Scientist: A tyrosine stands out at this site, reached by both helices of a 63-residue minibinder. It belongs to the target, the gammaproteobacterial tRNA threonylcarbamoyladenosine biosynthesis protein TsaE.

The target sequence is MIIKDEQAMLAAGKELVAQLSPGMLVFLEGDLGAGKTTLVRGILNAMGHTGSVKSPTYNLVEPYTIKGQAIFHFDLYRLMDAEELEYMGMRDYLNEQSICFVEWPDKGEGLLPSPDILIEIIINGNQRKLLISHPKKIENT

The starting binder, our first baseline, is SEEEIAFYDRLYEILQAIYIIIRQAYKEAKGKNPELAELYKRLMIQLNRAQMEVFRARFELEQ

In silico complex, binder last:
């Protein structure tokens, strides 16, 4: 999927809402400035959020309650090490009723479970390429 | 009510600000003062638990 600008990234977020269900873990991979937070903002806005959406780079997690749905947005860019996921109580956020978006998931490698949705944002000049996959649908039980 | 929700949102923000301060102190102590770093680590764990309790209380108000 080719994304031409910021508005197209927000619209791509809107289209992704139909794929989300309570309990899902969503990973967002991409370099700095790829549009990970813009995509999350597009998703949250389409779900009914009306406030600002900024990446929680310093606090690591930002909670949302949208029409009775608990949502947690993580940014692990500044994670000191994977052990910090234990200090912040990551397991309490990953449950069957919440939806979690994780930016920079490779920083938590070894302690994060497999995501339900993996989104890769590749910078291509002034545009972005979105690659969306569903790792758990490929894995057998 | 909206007023109760706003109160819990503010309380969460205060706890989050404290967490950020302690996290920075932990980073500065790590590798230099193990006993102090351990104290800050325990504080971060407790602050995170408090943040989650406040969020749960706020979430239940929308039931």
């Amino acid at each position: 999927m080719i994304i031409k600008d910021e508005q197209a990234m927000l619209a791509a977020g809107k289209e992704l809402v139909a794929q989300l269900s309570p309990g899902m873990l969503v990973f967002l991979e991409g370099d700095l400035g790829a549009g990970k937070t813009t995509l999350v903002r597009g998703i949250l806005n389409a779900m009914g959020h009306t406030g600002s959406v900024k990446s929680p780079t310093y606090n690591l997690v930002e909670p949302y309650t949208i029409k009775g749905q608990a949502i947690f947005h993580f940014d692990l860019y500044r994670l000191m090490d994977a052990e910090e996921l234990e200090y912040m109580g990551m397991r309490d956020y990953l449950n069957e009723q919440s939806i979690c978006f994780v930016e920079w998931p490779d920083k938590g490698e070894g302690l994060l479970p497999s995501p339900d949705i993996l989104i890769e944002i590749i910078i291509n000049g002034n545009q972005r390429k979105l690659l969306i996959s569903h790792p758990k649908k490929i894995e057998n039980t | 009510s909206e007023e109760e929700i706003a109160f819990y949102d503010r309380l969460y923000e205060i706890l989050q600000a404290i967490y950020i301060i302690i996290r920075q102190a932990y980073k500065e102590a790590k590798g230099k003062n193990p006993e102090l770093a351990e104290l800050y680590k325990r504080l971060m764990i407790q602050l995170n638990r408090a943040q989650m309790e406040v969020f749960r209380a706020r979430f239940e108000l929308e039931q």

Colleague: That is the target's Tyr87. Every structure here, and every verdict on binding, is computed rather than measured.

Scientist: Binder Glu13, on helix 1, has no lasting contact with the target. Characterise the outcome of E13Q.

Colleague: Predicted binding is essentially unchanged, so the baseline stands. Glutamine makes no steady contact either, which probably explains why the charge matters little.

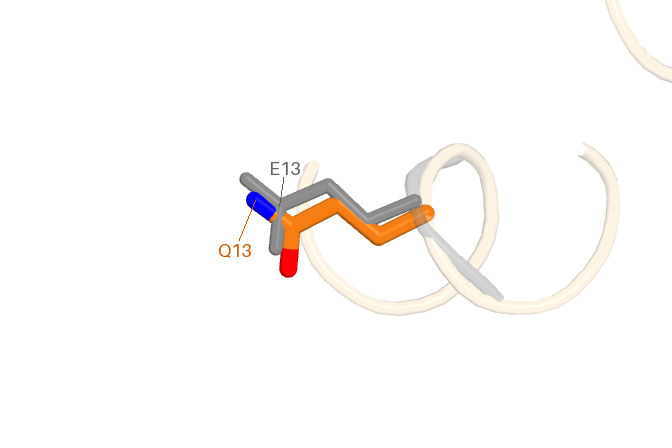
E13Q, with the old side chain gray and the new one orange; target residues, blue in close-ups, are too distant to appear here. In every panel, a dashed line is a polar contact in that particular model; the description keeps to bonds found in a majority of the models.

Scientist: On binder helix 2, Lys41 forms a salt bridge with target Glu83 and rests against Tyr87, while Arg56 grazes target Asp92. Does K41E/R56L weaken or strengthen the grip?

Colleague: It weakens the predicted grip and is dropped. Glu41 still meets target Tyr87 but loses the bridge, Leu56 has no steady partner, and binder Gln16 loses its hydrogen bond to target Glu62. Removing positive charges near target acids plausibly hurts, though neither swap is isolated.

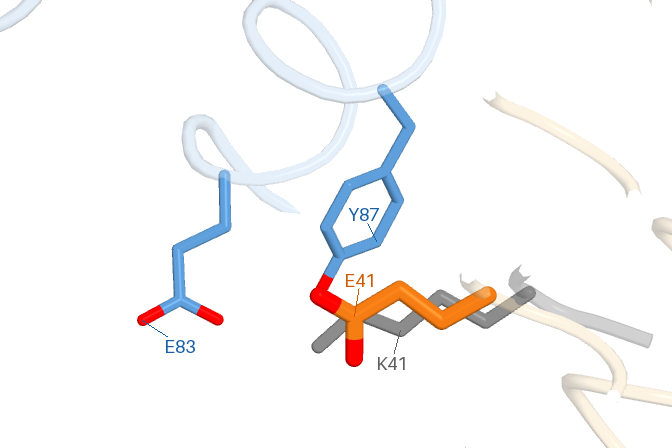
K41E beside target Glu83 and Tyr87.

Scientist: Binder Arg23, on helix 1, lies against target Leu60 and Met80, pairs with Glu84 and hydrogen-bonds to the Arg78 backbone. On helix 2, Lys41 pairs with target Glu83, and Phe59 covers target Thr65, Gly68 and Ala70. Say whether R23H/K41I/F59E raises binding.

Colleague: It doesn't; predicted binding falls sharply, and the baseline stays. The complex cannot be modelled reliably, so new contacts are unknown. Giving up salt bridges while replacing an aromatic ring with an acid may be too much.

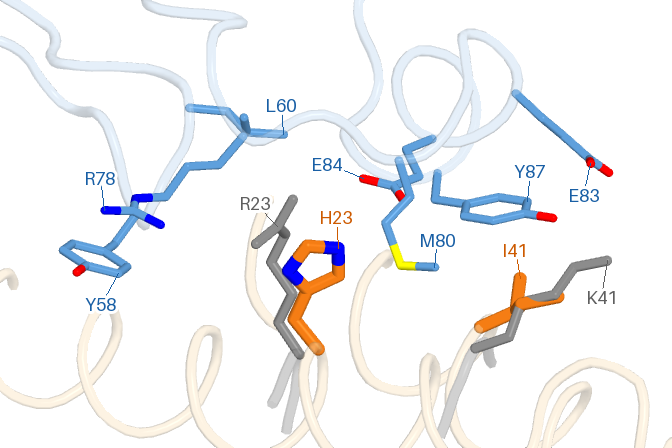
R23H and K41I among target residues including Arg78, Glu83 and Glu84.

Scientist: Binder Tyr26, on helix 1, touches target Met80 and Tyr87. On helix 2, Lys41 has its salt bridge and Met44 just reaches target Tyr87. What happens with Y26L/K41N/M44Q?

Colleague: Computed binding stays put, as does the baseline. Leu26 keeps only target Met80 and Asn41 loses the bridge, but Gln44 hydrogen-bonds to target Glu84. Gains and losses may cancel.

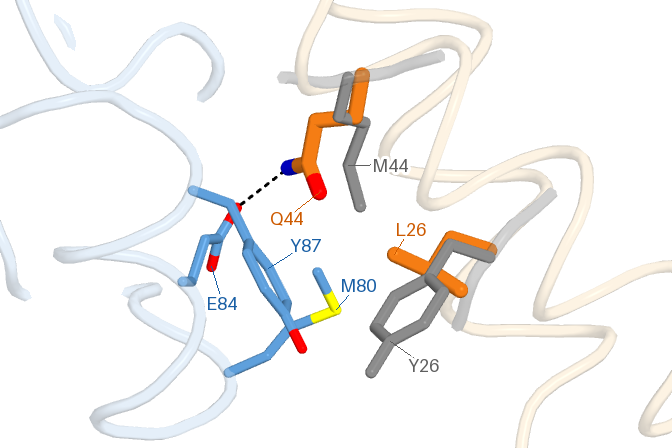
Y26L and M44Q with target Met80, Glu84 and Tyr87.

Scientist: Along binder helix 2, Asn48 hydrogen-bonds to the backbone of target Met88, Phe55 nestles among target Pro63, Tyr64, Ala70 and Phe72, and Glu62 leans on target Thr65. N48Y/F55L/E62Y: keep or toss?

Colleague: Toss; predicted binding is far worse, with no dependable arrangement of the chains. Tyrosine might crowd position 48, or leucine might underfill the space around 55, but these effects cannot be separated.

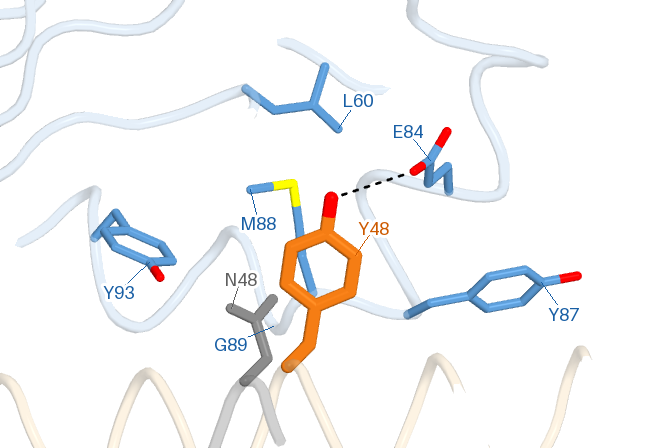
N48Y near target residues including Tyr87, Met88 and Tyr93.

Scientist: Does E62D alone, shortening the binder side chain beside target Thr65, improve binding, or is it a liability?

Colleague: Neither; it is predicted to be neutral and isn't adopted. Aspartate still touches target Thr65, so the extra length seems unnecessary.

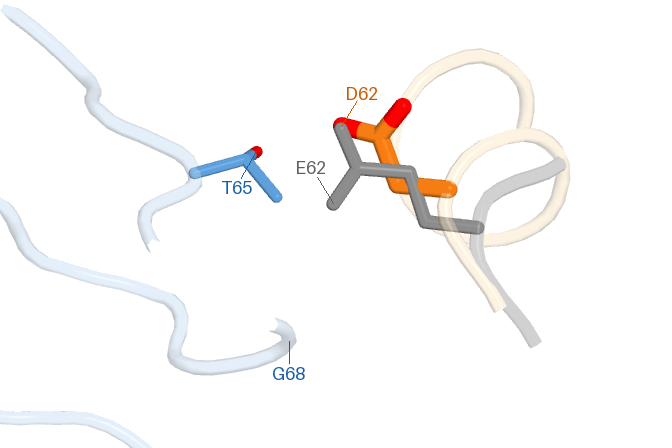
E62D with target Thr65 and Gly68.

Scientist: Binder Tyr19, on helix 1, skims target Asn59, Leu60, Glu84 and Met88, while Phe55 occupies the patch around target Phe72. How would you characterise Y19F/F55M?

Colleague: As greatly impaired binding in the prediction, so it is discarded. No trustworthy complex emerges. Flexible methionine may be a poor substitute for a flat ring, though this mutant alone cannot assign blame.

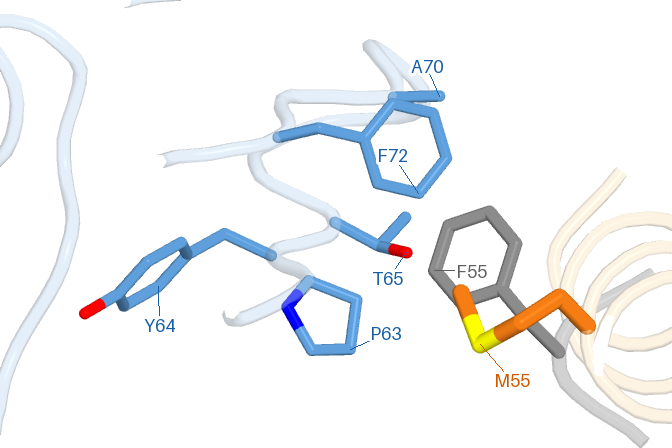
F55M amid target Pro63, Tyr64, Thr65, Ala70 and Phe72.

Scientist: Y26W/F55Y/R56F alters that same binder Phe55, along with Tyr26 against target Met80 and Tyr87, and Arg56 at the fringe of target Asp92. Is the grip weaker or stronger?

Colleague: Much weaker, as modelled, and the baseline holds. Without a credible placement there are no contacts to explain it. Each swap brings a new or larger aromatic group, so crowding is one possibility.

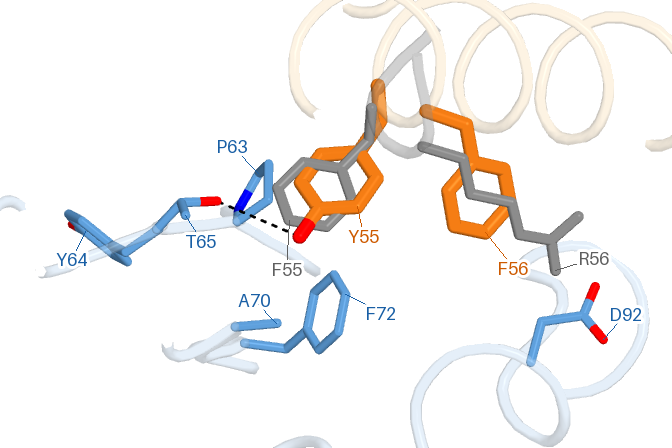
F55Y and R56F with target residues including Pro63, Phe72 and Asp92.

Scientist: Binder Arg23 bonds to target Glu84 and the Arg78 backbone, whereas Arg58, on helix 2, only brushes target Thr65. Does R23F/R58Y raise binding?

Colleague: No, it lowers expected binding steeply and is rejected. The binder's position becomes uncertain. Phenylalanine can make none of arginine's polar bonds, so I suspect position 23, although Arg58 changes too.

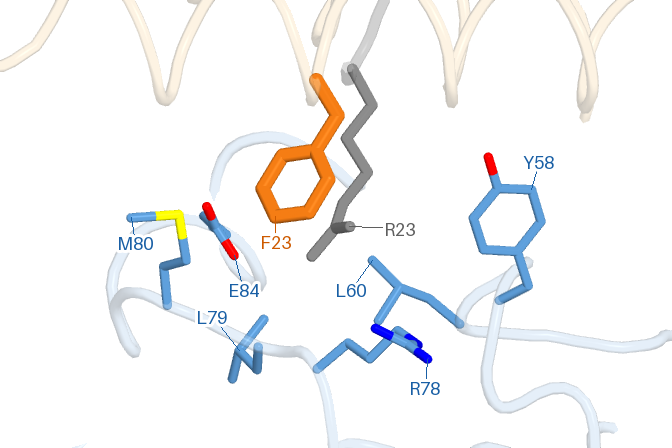
R23F facing target residues including Leu60, Arg78, Met80 and Glu84.

Scientist: Binder Tyr12, on helix 1, sits against target Pro63. Suppose Y12G goes in: what happens?

Colleague: Predicted binding decreases, so the swap is left out. Glycine loses that contact, and binder Gln16 loses its bond to target Glu62, despite gains elsewhere around target Tyr87. Glycine's flexibility may also loosen the helix.

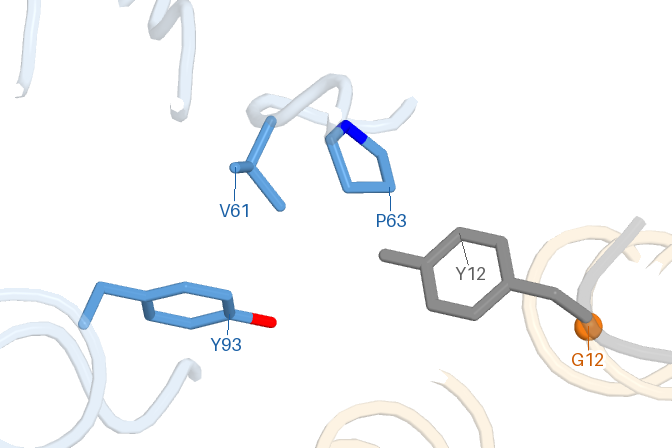
Y12G with target Val61, Pro63 and Tyr93.

Scientist: Binder Tyr26 spans target Met80 and Tyr87, and Asn48 touches target Met88 and bonds to its backbone. Keep or toss Y26F/N48S?

Colleague: Keep; predicted binding improves, and this becomes the baseline. Phe26 retains the ring's contacts, suggesting the hydroxyl is dispensable. Ser48 stays against target Met88 but bonds to the Tyr87 backbone. Elsewhere, binder Tyr12 gains a hydrogen bond to target Tyr93, and Gln16 trades target Glu62 for the Asn59 backbone. The smaller serine may let the helices settle differently, but the credit belongs to the pair.

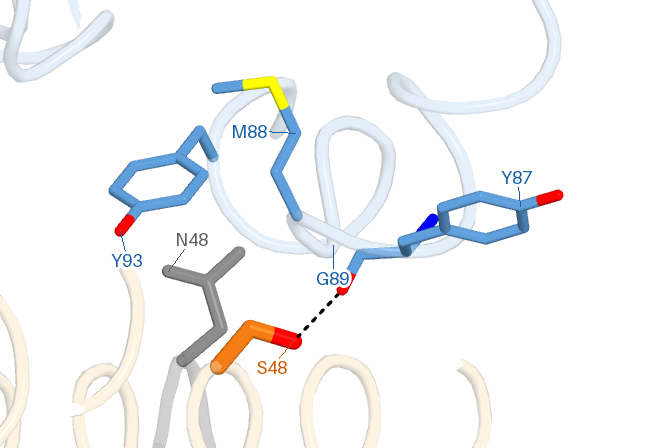
N48S beside target Tyr87, Met88, Gly89 and Tyr93.

Scientist: Binder Phe26 and its neighbour Lys27 both touch target Met80, and the ring also meets Tyr87. Is F26A/K27A an improvement or a liability?

Colleague: A predicted liability, so it isn't kept. Ala26 has no steady contact and Ala27 scarcely reaches target Met80. Methyl groups seem too short to cover this hydrophobic surface.

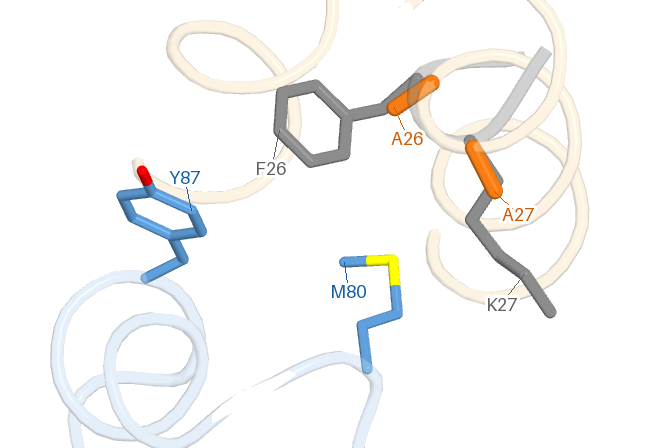
F26A and K27A opposite target Met80 and Tyr87.

Scientist: In this baseline, binder Tyr12 contacts target Pro63 and Tyr93, Lys27 touches target Met80, and Met44 rests on target Tyr87. Characterise Y12M/K27V/M44Y.

Colleague: Improved binding is predicted, and all three swaps enter the baseline. Tyr44 hydrogen-bonds to target Glu84 and lies along Glu84, Tyr87 and Met88. Val27 keeps target Met80, while Met12 only grazes target Pro63. Tyr44 is the likeliest contributor, offering a broad ring to the target helix and a hydroxyl to its acid, but it isn't tested alone.

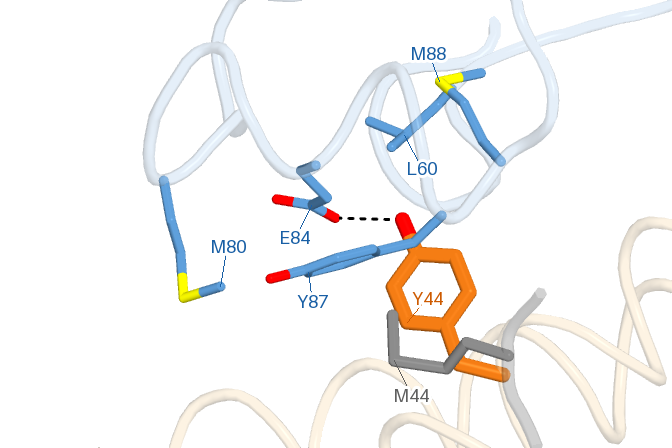
M44Y with target Leu60, Met80, Glu84, Tyr87 and Met88.

Scientist: On binder helix 1, Gln16 again hydrogen-bonds to target Glu62, and Tyr19 now leans on target Asn59. Does Q16E/Y19I loosen or tighten the grip?

Colleague: It loosens the modelled grip and is set aside. Glu16 bonds to target Asn59 but brings negative charge close to target Glu62, and Ile19 makes no lasting contact. Repulsion and the missing ring could both contribute.

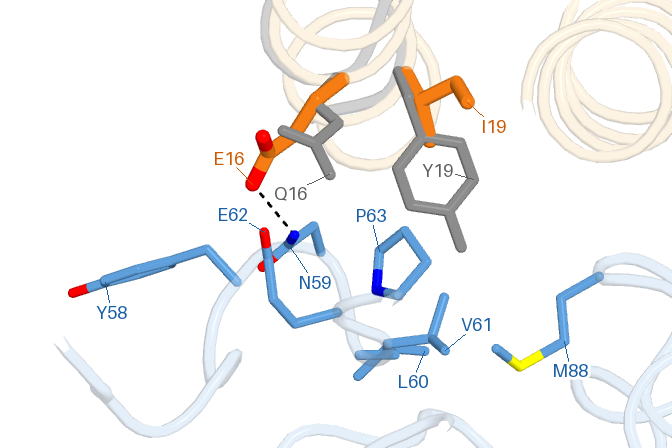
Q16E and Y19I near target residues including Asn59, Leu60 and Glu62.

Scientist: Lys30, in the binder's connecting loop, touches target Met80 and forms a salt bridge with Asp81. Binder Arg56 and the terminal Gln63 merely skim target Asp92 and Gly68, respectively. Say whether K30Q/R56Y/Q63R raises binding.

Colleague: It doesn't; computed binding drops, and the baseline remains. Gln30 loses the bridge and most of its contact with target Met80, while Arg63 finds no steady partner. A new hydrogen bond from Tyr56 to target Asn95 apparently fails to compensate.

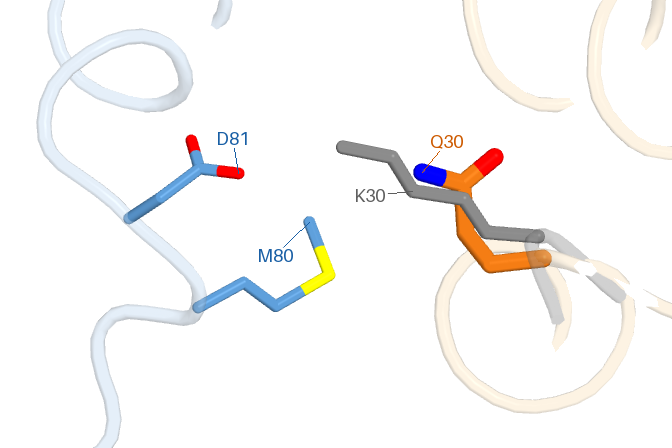
K30Q beside target Met80 and Asp81.

Scientist: Binder Tyr44 engages target Glu84, Tyr87 and Met88, and Phe59 covers target Thr65, Gly68 and Ala70. What happens on introducing Y44M/F59Y?

Colleague: Predicted binding decreases greatly, so neither swap stays. Met44 keeps only target Tyr87, whereas Tyr59 preserves its contacts and adds a hydrogen bond to the backbone of target Gly68. That points toward the loss of Tyr44, although earlier baselines manage with methionine, and a cost from Tyr59 cannot be excluded.

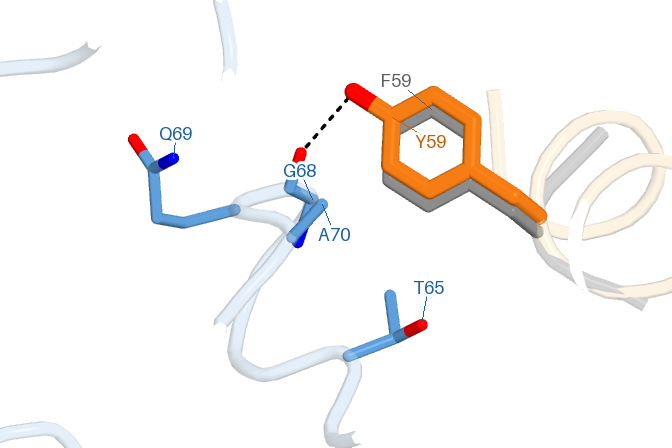
F59Y with target Thr65, Gly68, Gln69 and Ala70.

Scientist: Y19F by itself removes the hydroxyl from the binder ring against target Asn59. Keep or toss?

Colleague: Keep; expected binding improves, giving a new baseline. Phe19 reaches target Leu60 as well as Asn59, though binder Ser48 loses its backbone hydrogen bond. A less polar ring probably suits the leucine. This also casts suspicion on F55M in the earlier Y19F/F55M mutant, allowing for the different baseline.

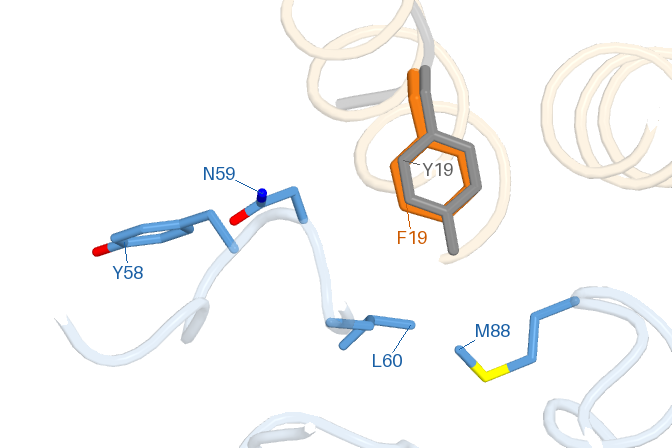
Y19F among target Tyr58, Asn59, Leu60 and Met88.

Scientist: Binder Met52, on helix 2, lies against target Asp92 and Tyr93. Does M52Y help, or is it a liability?

Colleague: Neither; it is neutral in the prediction, and methionine stays. Tyr52 keeps those partners and bonds to the backbone of target Asp92, but binder Phe26 slips off target Met80, perhaps offsetting the gain.

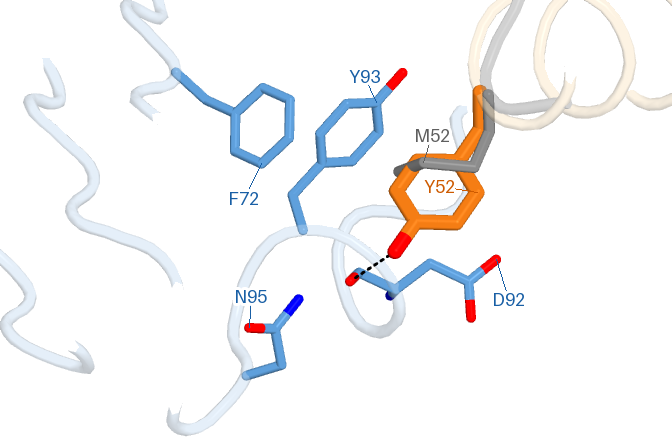
M52Y with target Phe72, Asp92, Tyr93 and Asn95.

Scientist: Binder Lys30 contacts target Met80 and Asp81, and Ser48 touches target Met88. Characterise K30Y/S48K.

Colleague: Modelled binding is about the same, so the baseline is retained. Tyr30 keeps target Met80 without the salt bridge, while Lys48 keeps target Met88 and hydrogen-bonds to the Asn59 backbone. These may balance, and position 48 apparently has room for a long, flexible side chain.

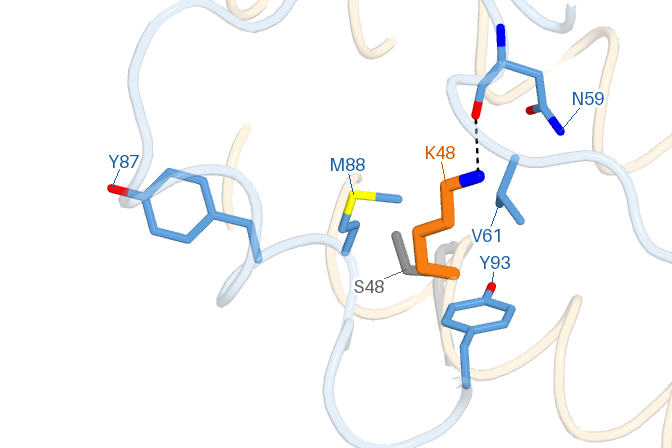
S48K with target Asn59, Val61, Tyr87, Met88 and Tyr93.

Scientist: Which design comes out best overall?

Colleague: The one carrying Y12M/Y19F/Y26F/K27V/M44Y/N48S, which has a confidently modelled interface and is predicted to bind far better than the start.

Its sequence is SEEEIAFYDRLMEILQAIFIIIRQAFVEAKGKNPELAELYKRLYIQLSRAQMEVFRARFELEQ

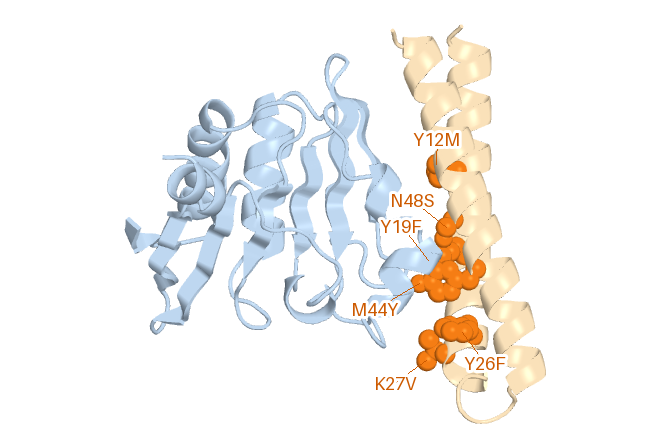
The final complex, with the target pale blue, the binder pale orange and side chains that differ from the start as orange spheres.

Scientist: What does this target want from a binder?

Colleague: The predictions favor hydrophobic cover with well-placed polar groups. Around target Met80, Glu84, Tyr87 and Met88, that means phenylalanine at binder position 26, supported by Val27 and Ile45, with Arg23 and Tyr44 both bonding to target Glu84. They also favor phenylalanine at 19 against target Leu60, neutral glutamine at 16 beside target Glu62, and phenylalanines at 55 and 59 over the target's strands. Every mutant replacing binder Arg23 or Phe55 fares far worse, though always alongside other swaps.

Binder positions 13, 52 and 62 look more forgiving. Position 48 accepts serine or lysine, and the salt bridges from 30 and 41 seem expendable when other contacts compensate. The predictions argue against acids at 16 or 41 facing the target's glutamates, glycine at 12, and trimming both 26 and 27 to alanine. They also discourage giving up established packing for an extra hydrogen bond.